Interviewer: The target is a kinase from Bacilli, possibly just one domain of it. Its sequence is: MADLNIGEIVTGIYKTGKYVGEITAVKPQHYLVKVKAVLKHPQQGDLHMPKQAEVPLFHQRRALALHEQTNIPANMVKKFEGPVPDYQESLLLSLKDLKDELSNLETDWAEKSLRCLEDLASEYQ

The starting design is a 64-residue minibinder: GEADEDPFFADPDEDPIAYYKQALPMLKFLILLAGENDPDYEEYKQYYRETKKILKKLEREANQ

Co-folded model of the target and the binder:
């Protein structure tokens, strides 16, 4: 059941990314969330075959854009109490954090993911 | 373009059962990557448990 209201600032998980956003619609089991910042950049590759490099499609996955709206299941949305980060700063920091984590791994999946993130970095400029 | 989209994710408004089925492997992925030192680790585990319960409930109701 949805306990949050339109206008509330929340965090939500979408396709492995974590975002700060504003609730713009309340539905029985979902919220429509308008993105304001990126807390964790989405993972790369196939979400159904985690940590695997040799998949039919190794998906390059962009973070949701500023003000982009998406449905997020109500159980994956929580009230956000802190200051809302600047979108562009948060996007680039979340990207750097993910690249740093992947750089500590020595797997083909991590290397492929890093290449995707380098392409995305050029697109985010 | 189609290259910018993930493999299929169901519309939660049209097929919530399919959506939650697809969310479980995503949450498992997040748990495996986070590890115990990530402040979100327990949050992802909670989401996983809750999603399994929601999916079971939806499946039970669909079969009645």
């Amino acid at each position: 059941m949805a306990d949050l209201n339109i206008g509330e600032i929340v965090t939500g998980i979408y396709k492995t990314g974590k975002y700060v956003g504003e609730i713009t619609a309340v539905k029985p089991q979902h919220y429509l969330v308008k993105v304001k910042a990126v807390l964790k950049h989405p993972q790369q590759g196939d979400l159904h075959m985690p940590k695997q490099a040799e998949v039919p499609l190794f998906h390059q996955r962009r973070a949701l854009a500023l003000h982009e709206q998406t449905n997020i299941p109500a159980n994956m949305v929580k009230k956000f109490e802190g200051p809302v980060p600047d979108y562009q700063e948060s996007l680039l920091l979340s990207l750097k954090d993910l690249k740093d984590e992947l750089s500590n791994l020595e797997t083909d999946w991590a290397e492929k993911s890093l290449r995707c993130l380098e392409d995305l970095a050029s697109e985010y400029q | 373009g189609e290259a910018d989209e993930d493999p299929f994710f169901a519309d939660p408004d049209e097929d919530p059962i399919a959506y939650y089925k697809q969310a479980l492997p995503m949450l498992k992925f997040l748990i495996l990557l986070a590890g115990e030192n990530d402040p979100d680790y327990e949050e992802y585990k909670q989401y996983y448990r809750e999603t399994k319960k929601i999916l079971k409930k939806l499946e039970r109701e669909a079969n009645q």

Where does it sit?

Designer: Its leading loop and two helices lie against target strands and loops, with target W109 contributed by a helix. Every structure and binding effect here is a computed estimate that only experiments could confirm.

Interviewer: What do P25->A and L32->V do together in the binder's first helix?

Designer: Computed binding goes up, and this design becomes the reference, the best so far, on which new substitutions are made. Alanine keeps proline's contact with target H48, while valine rests against target P50 where leucine only grazed K51. Alanine generally suits helices better than proline, but neither substitution can be credited alone.

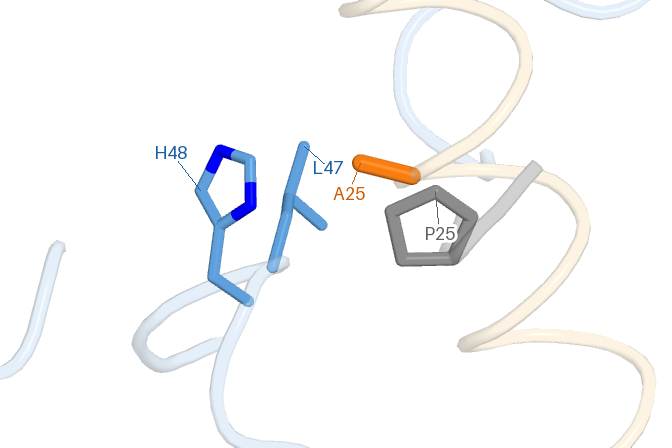
Binder P25->A beside target L47 and H48, with the old side chain gray, the new one orange and target residues blue. Here and below, any dashes link polar atoms that lie close in one sampled model; the text follows the consensus of the predictions, so the two can differ.

Interviewer: And L33->Q, in the same helix?

Designer: Predicted binding is unchanged, so leucine stays. It lies against target Q43, K51 and W109. Glutamine touches P50 and W109 and hydrogen-bonds to Q43 and the K51 backbone, perhaps only repaying the cost of taking an amide out of water.

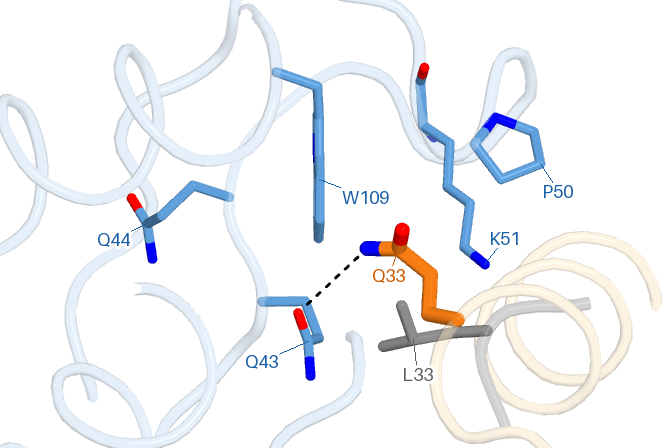
Binder L33->Q with target Q43, P50, K51 and W109.

Interviewer: What about F9->Q in the loop?

Designer: It scores level with the reference and is not kept. The ring's contact with target Y14 gives way to a faint touch on K15, suggesting that this aromatic contact is dispensable.

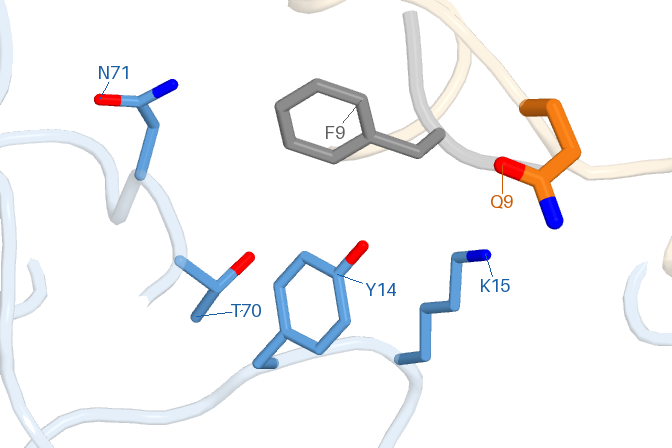
Binder F9->Q near target Y14 and K15.

Interviewer: How does T51->S fare in the second helix?

Designer: It comes out behind in the prediction, so threonine stays. Both side chains hydrogen-bond to target N75, so that bond doesn't explain it. Elsewhere, binder Y19, F29 and V32 lose contact with target N71, T16 and P50 respectively, which may reflect a shifted fit.

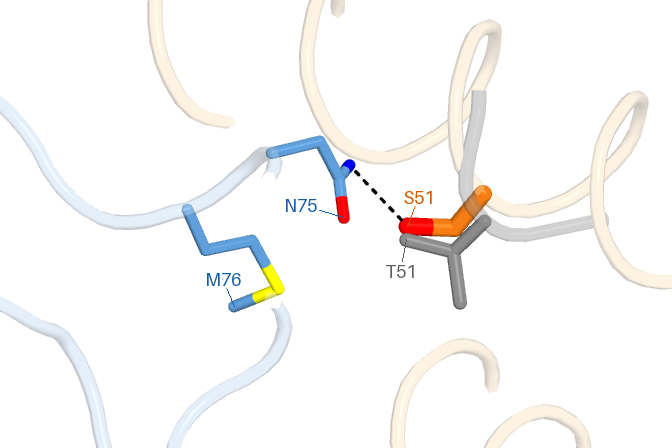
Binder T51->S beside target N75 and M76.

Interviewer: What happens with L33->V?

Designer: Predicted binding is improved, making this the reference. Valine keeps leucine's contacts with target K51 and W109 and gives up Q43. A compact hydrophobic group may fit more easily here. Binder D40 and E43 regain salt bridges to target K18, but they also do so with L33->Q and T51->S, so those bridges are an unlikely explanation.

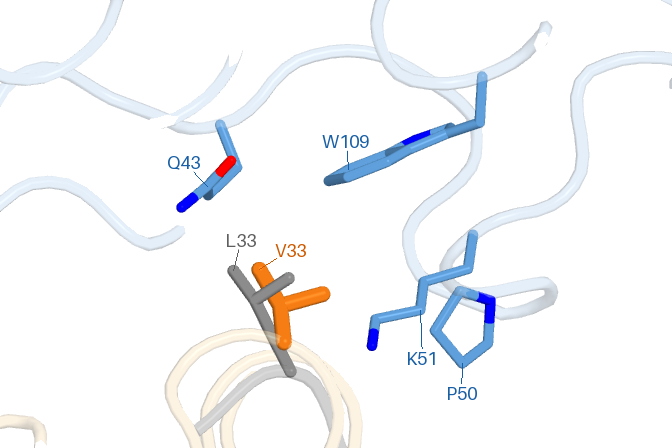
Binder L33->V with target Q43, K51 and W109.

Interviewer: And F29->L, a helical turn away?

Designer: Computed binding goes down, and phenylalanine stays. Its ring spans target T16, Q43, D46, L47 and P50, whereas leucine misses T16 and D46. The smaller side chain probably cannot fill this broad patch.

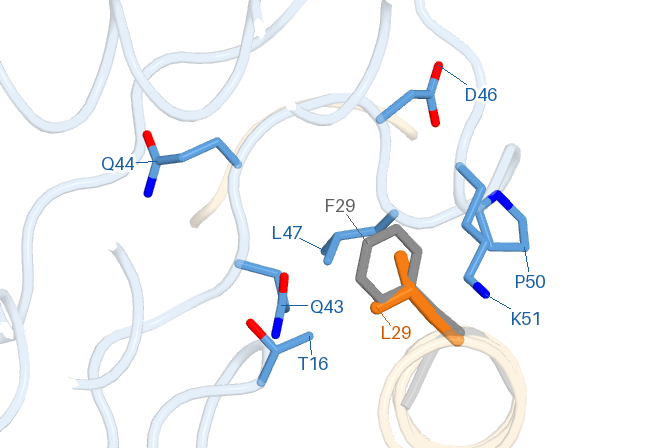
Binder F29->L among target T16, Q43, D46, L47 and P50.

Interviewer: What about D38->S between the helices, with E50->F in the second?

Designer: The pair ties with the reference in the prediction and is set aside. Serine loses the salt bridge to target K40, and phenylalanine leans on target N75 where glutamate made a hydrogen bond. The bridges to target K18 also go. The effects could be small or could cancel.

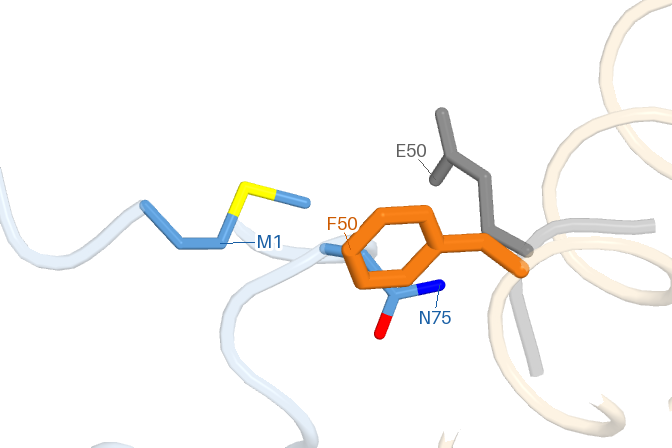
Binder E50->F with target M1 and N75.

Interviewer: How about D13->E in the loop together with F29->I?

Designer: That design scores below the reference and is dropped. Glutamate preserves the salt bridge to target K27, though the H30 hydrogen bond becomes a simple contact. Isoleucine reaches only L47 and P50 of the target patch the ring covered. Losing the ring is a plausible cause, given F29->L, but this pair doesn't isolate it.

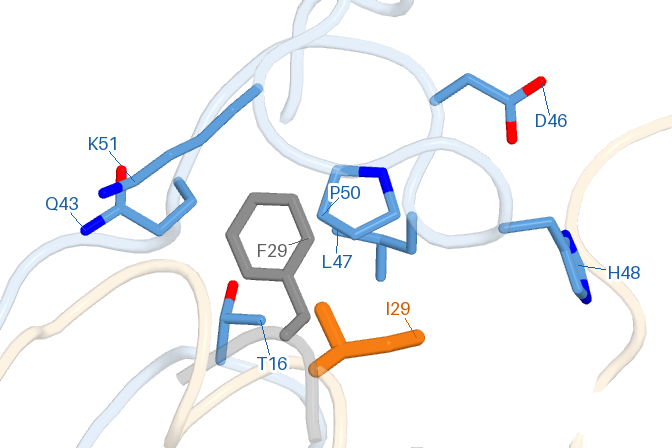
Binder F29->I among target T16, Q43, D46, L47 and P50.

Interviewer: What does Q22->N do in the first helix?

Designer: Computed binding holds steady, and the reference stands. Glutamine has no lasting target contact here and asparagine only skims target H48, so little is exchanged.

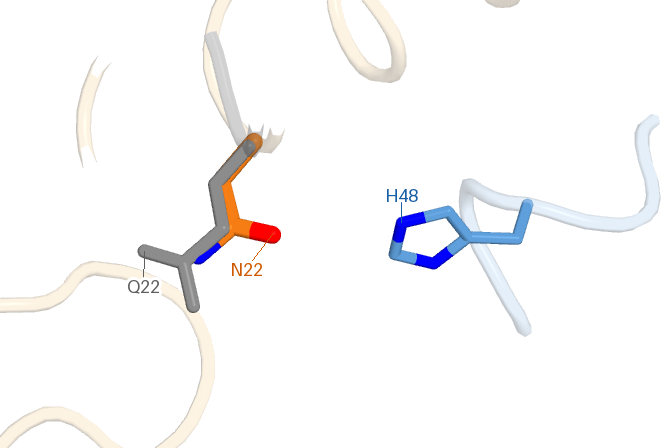
Binder Q22->N near target H48.

Interviewer: And D4->Q, near the binder's amino terminus?

Designer: The prediction is about the same, so aspartate remains. Either residue touches target L57 and makes a hydrogen bond between its own backbone and that of target Q60, which needs no particular side chain.

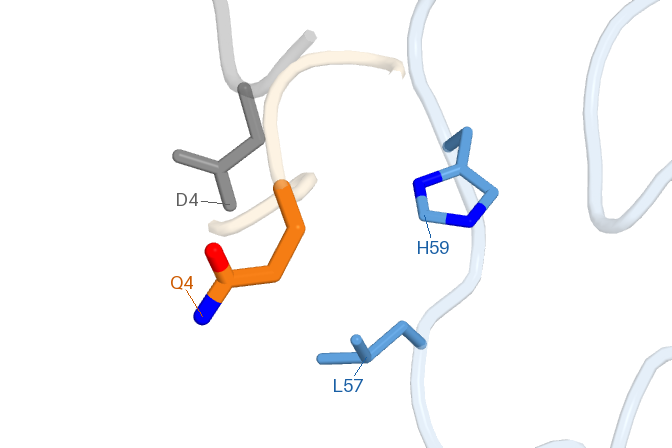
Binder D4->Q beside target L57 and H59.

Interviewer: What comes of pairing F9->W with D13->Q?

Designer: Predicted binding is unchanged, and neither carries forward. Tryptophan keeps the contact with target K15 but loses L47. Glutamine rests against target H30, giving up aspartate's hydrogen bond there and its salt bridge to K27. Those polar links appear dispensable, at least in this combination.

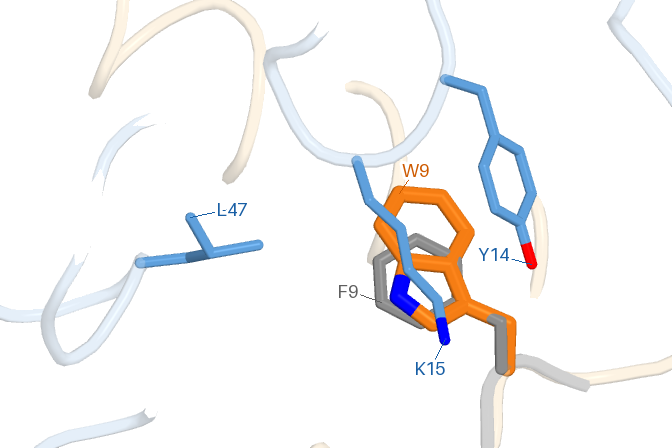
Binder F9->W with target Y14, K15 and L47.

Interviewer: And P12->Y in that loop?

Designer: It scores alongside the reference, so proline stays. Proline touches target H30 and N71, while tyrosine touches H30 and Q29 and hydrogen-bonds to the latter. Binder D13 meanwhile loses its links to target K27 and H30, so the loop seems to swap comparable contacts.

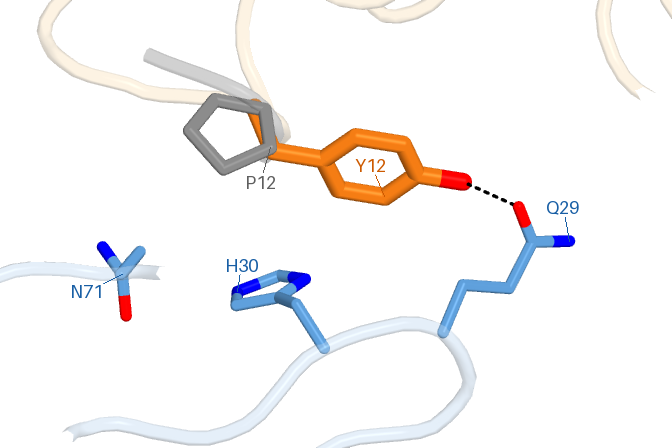
Binder P12->Y with target Q29, H30 and N71.

Interviewer: How does T51->A turn out?

Designer: Computed binding hardly moves, and threonine is retained. Alanine loses the hydrogen bond to target N75, while the backbone of binder Y47 gains one to that residue. The hydroxyl thus looks optional, and serine's poorer result cannot simply be blamed on smaller size.

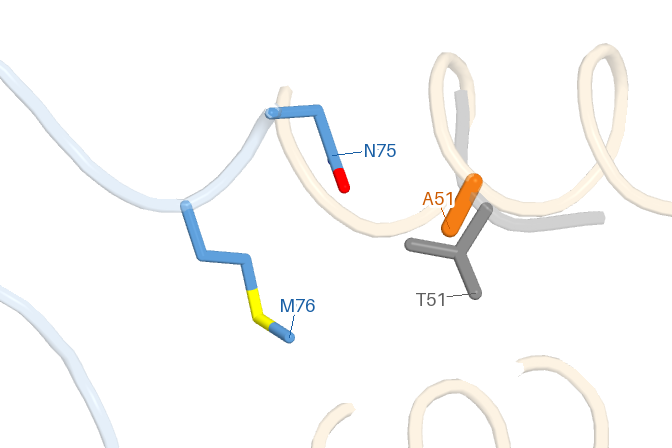
Binder T51->A beside target N75 and M76.

Interviewer: What about A3->N with P7->R, both in the leading loop?

Designer: They come out even in the prediction and are not adopted. Position 3 trades glancing contacts with target Q60 and E123 for equally faint ones with L57 and H59. Position 7 brushes target K15 instead of H59. Neither engages firmly, before or after.

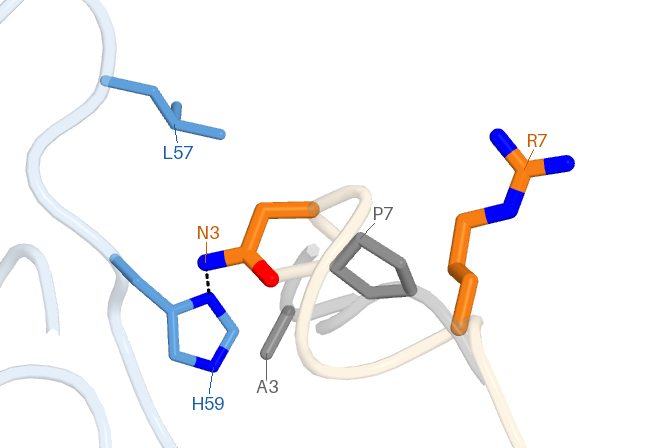
Binder A3->N and P7->R near target L57 and H59, with the old binder laid onto the new pose.

Interviewer: And V32->P?

Designer: Predicted binding stays about the same, so valine remains. Valine sits against target P50 and K51, whereas proline scarcely reaches K51. Proline also tends to disturb helices, and the contacts don't explain why it is tolerated.

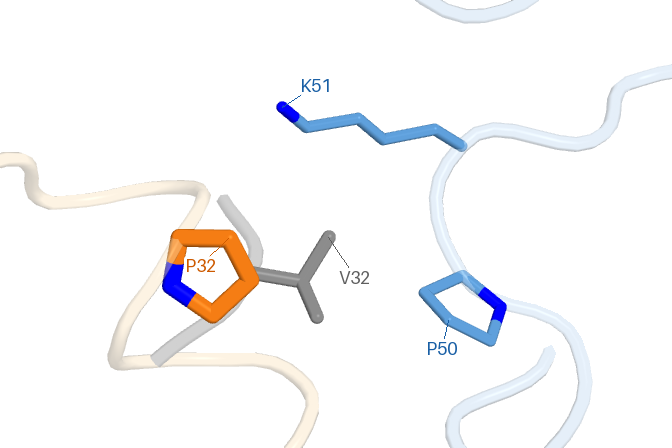
Binder V32->P beside target P50 and K51.

Interviewer: What does Y19->V do in the first helix?

Designer: It comes out ahead in the prediction and becomes the reference. Tyrosine touches target P73 and hydrogen-bonds to the N71 backbone. Valine loses that bond but nestles against H30, N71 and P73, suggesting that a close nonpolar fit is worth more here.

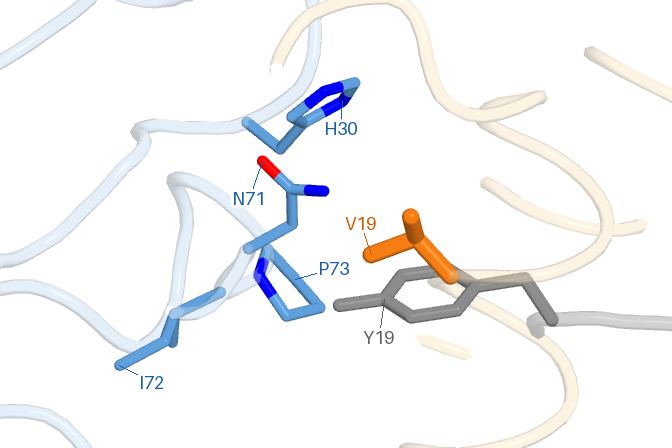
Binder Y19->V with target H30, N71 and P73.

Interviewer: How about F29->Y?

Designer: Computed binding is unchanged, and phenylalanine stays. Tyrosine keeps all the ring's contacts and adds hydrogen bonds to target W109 and the Q44 backbone. Alongside the leucine and isoleucine results, this suggests that the ring's coverage matters and the hydroxyl adds little.

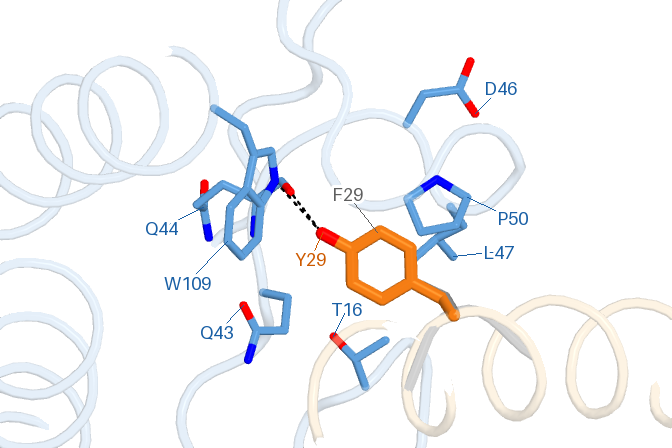
Binder F29->Y with target Q43, Q44, L47, P50 and W109.

Interviewer: And Y47->D in the second helix?

Designer: It scores level with the reference and is not kept. Tyrosine lies across target I13, M76 and K78. Aspartate loses I13, keeps M76 and forms a salt bridge with K78, so charge pairing may make up for the lost surface.

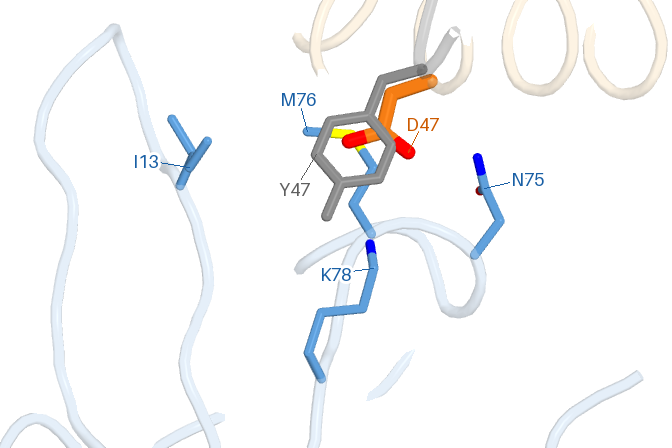
Binder Y47->D with target I13, M76 and K78.

Interviewer: Which design is best overall?

Designer: The one carrying P25->A, L32->V, L33->V and Y19->V. It scores far above the start, and its interface is predicted with confidence. Its sequence is: GEADEDPFFADPDEDPIAVYKQALAMLKFLIVVAGENDPDYEEYKQYYRETKKILKKLEREANQ

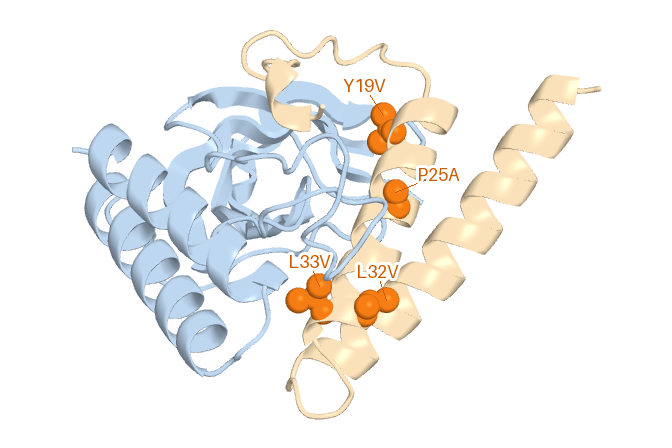
The whole final complex, with the target pale blue, the binder pale orange and side chains that differ from the start as orange spheres.

Interviewer: So what does this target want from a binder?

Designer: The predictions favor a first helix with closely fitting nonpolar side chains. That means an aromatic ring at binder position 29, against target T16 and the loop around L47, and compact valines at 19, against target H30, N71 and P73, and at 33, against target W109. Binder A25 and V32 are favored as a pair. Binder M26 also covers target I13 through T16 and M76, though no substitution tests it.

The second helix meets target N75, M76 and K78, accepting tyrosine or aspartate at binder position 47 and threonine or alanine at 51. The leading loop tolerates varied side chains. The predictions argue against an aliphatic replacement for the ring at 29, against serine at 51, and against counting on extra hydrogen bonds alone to raise computed binding.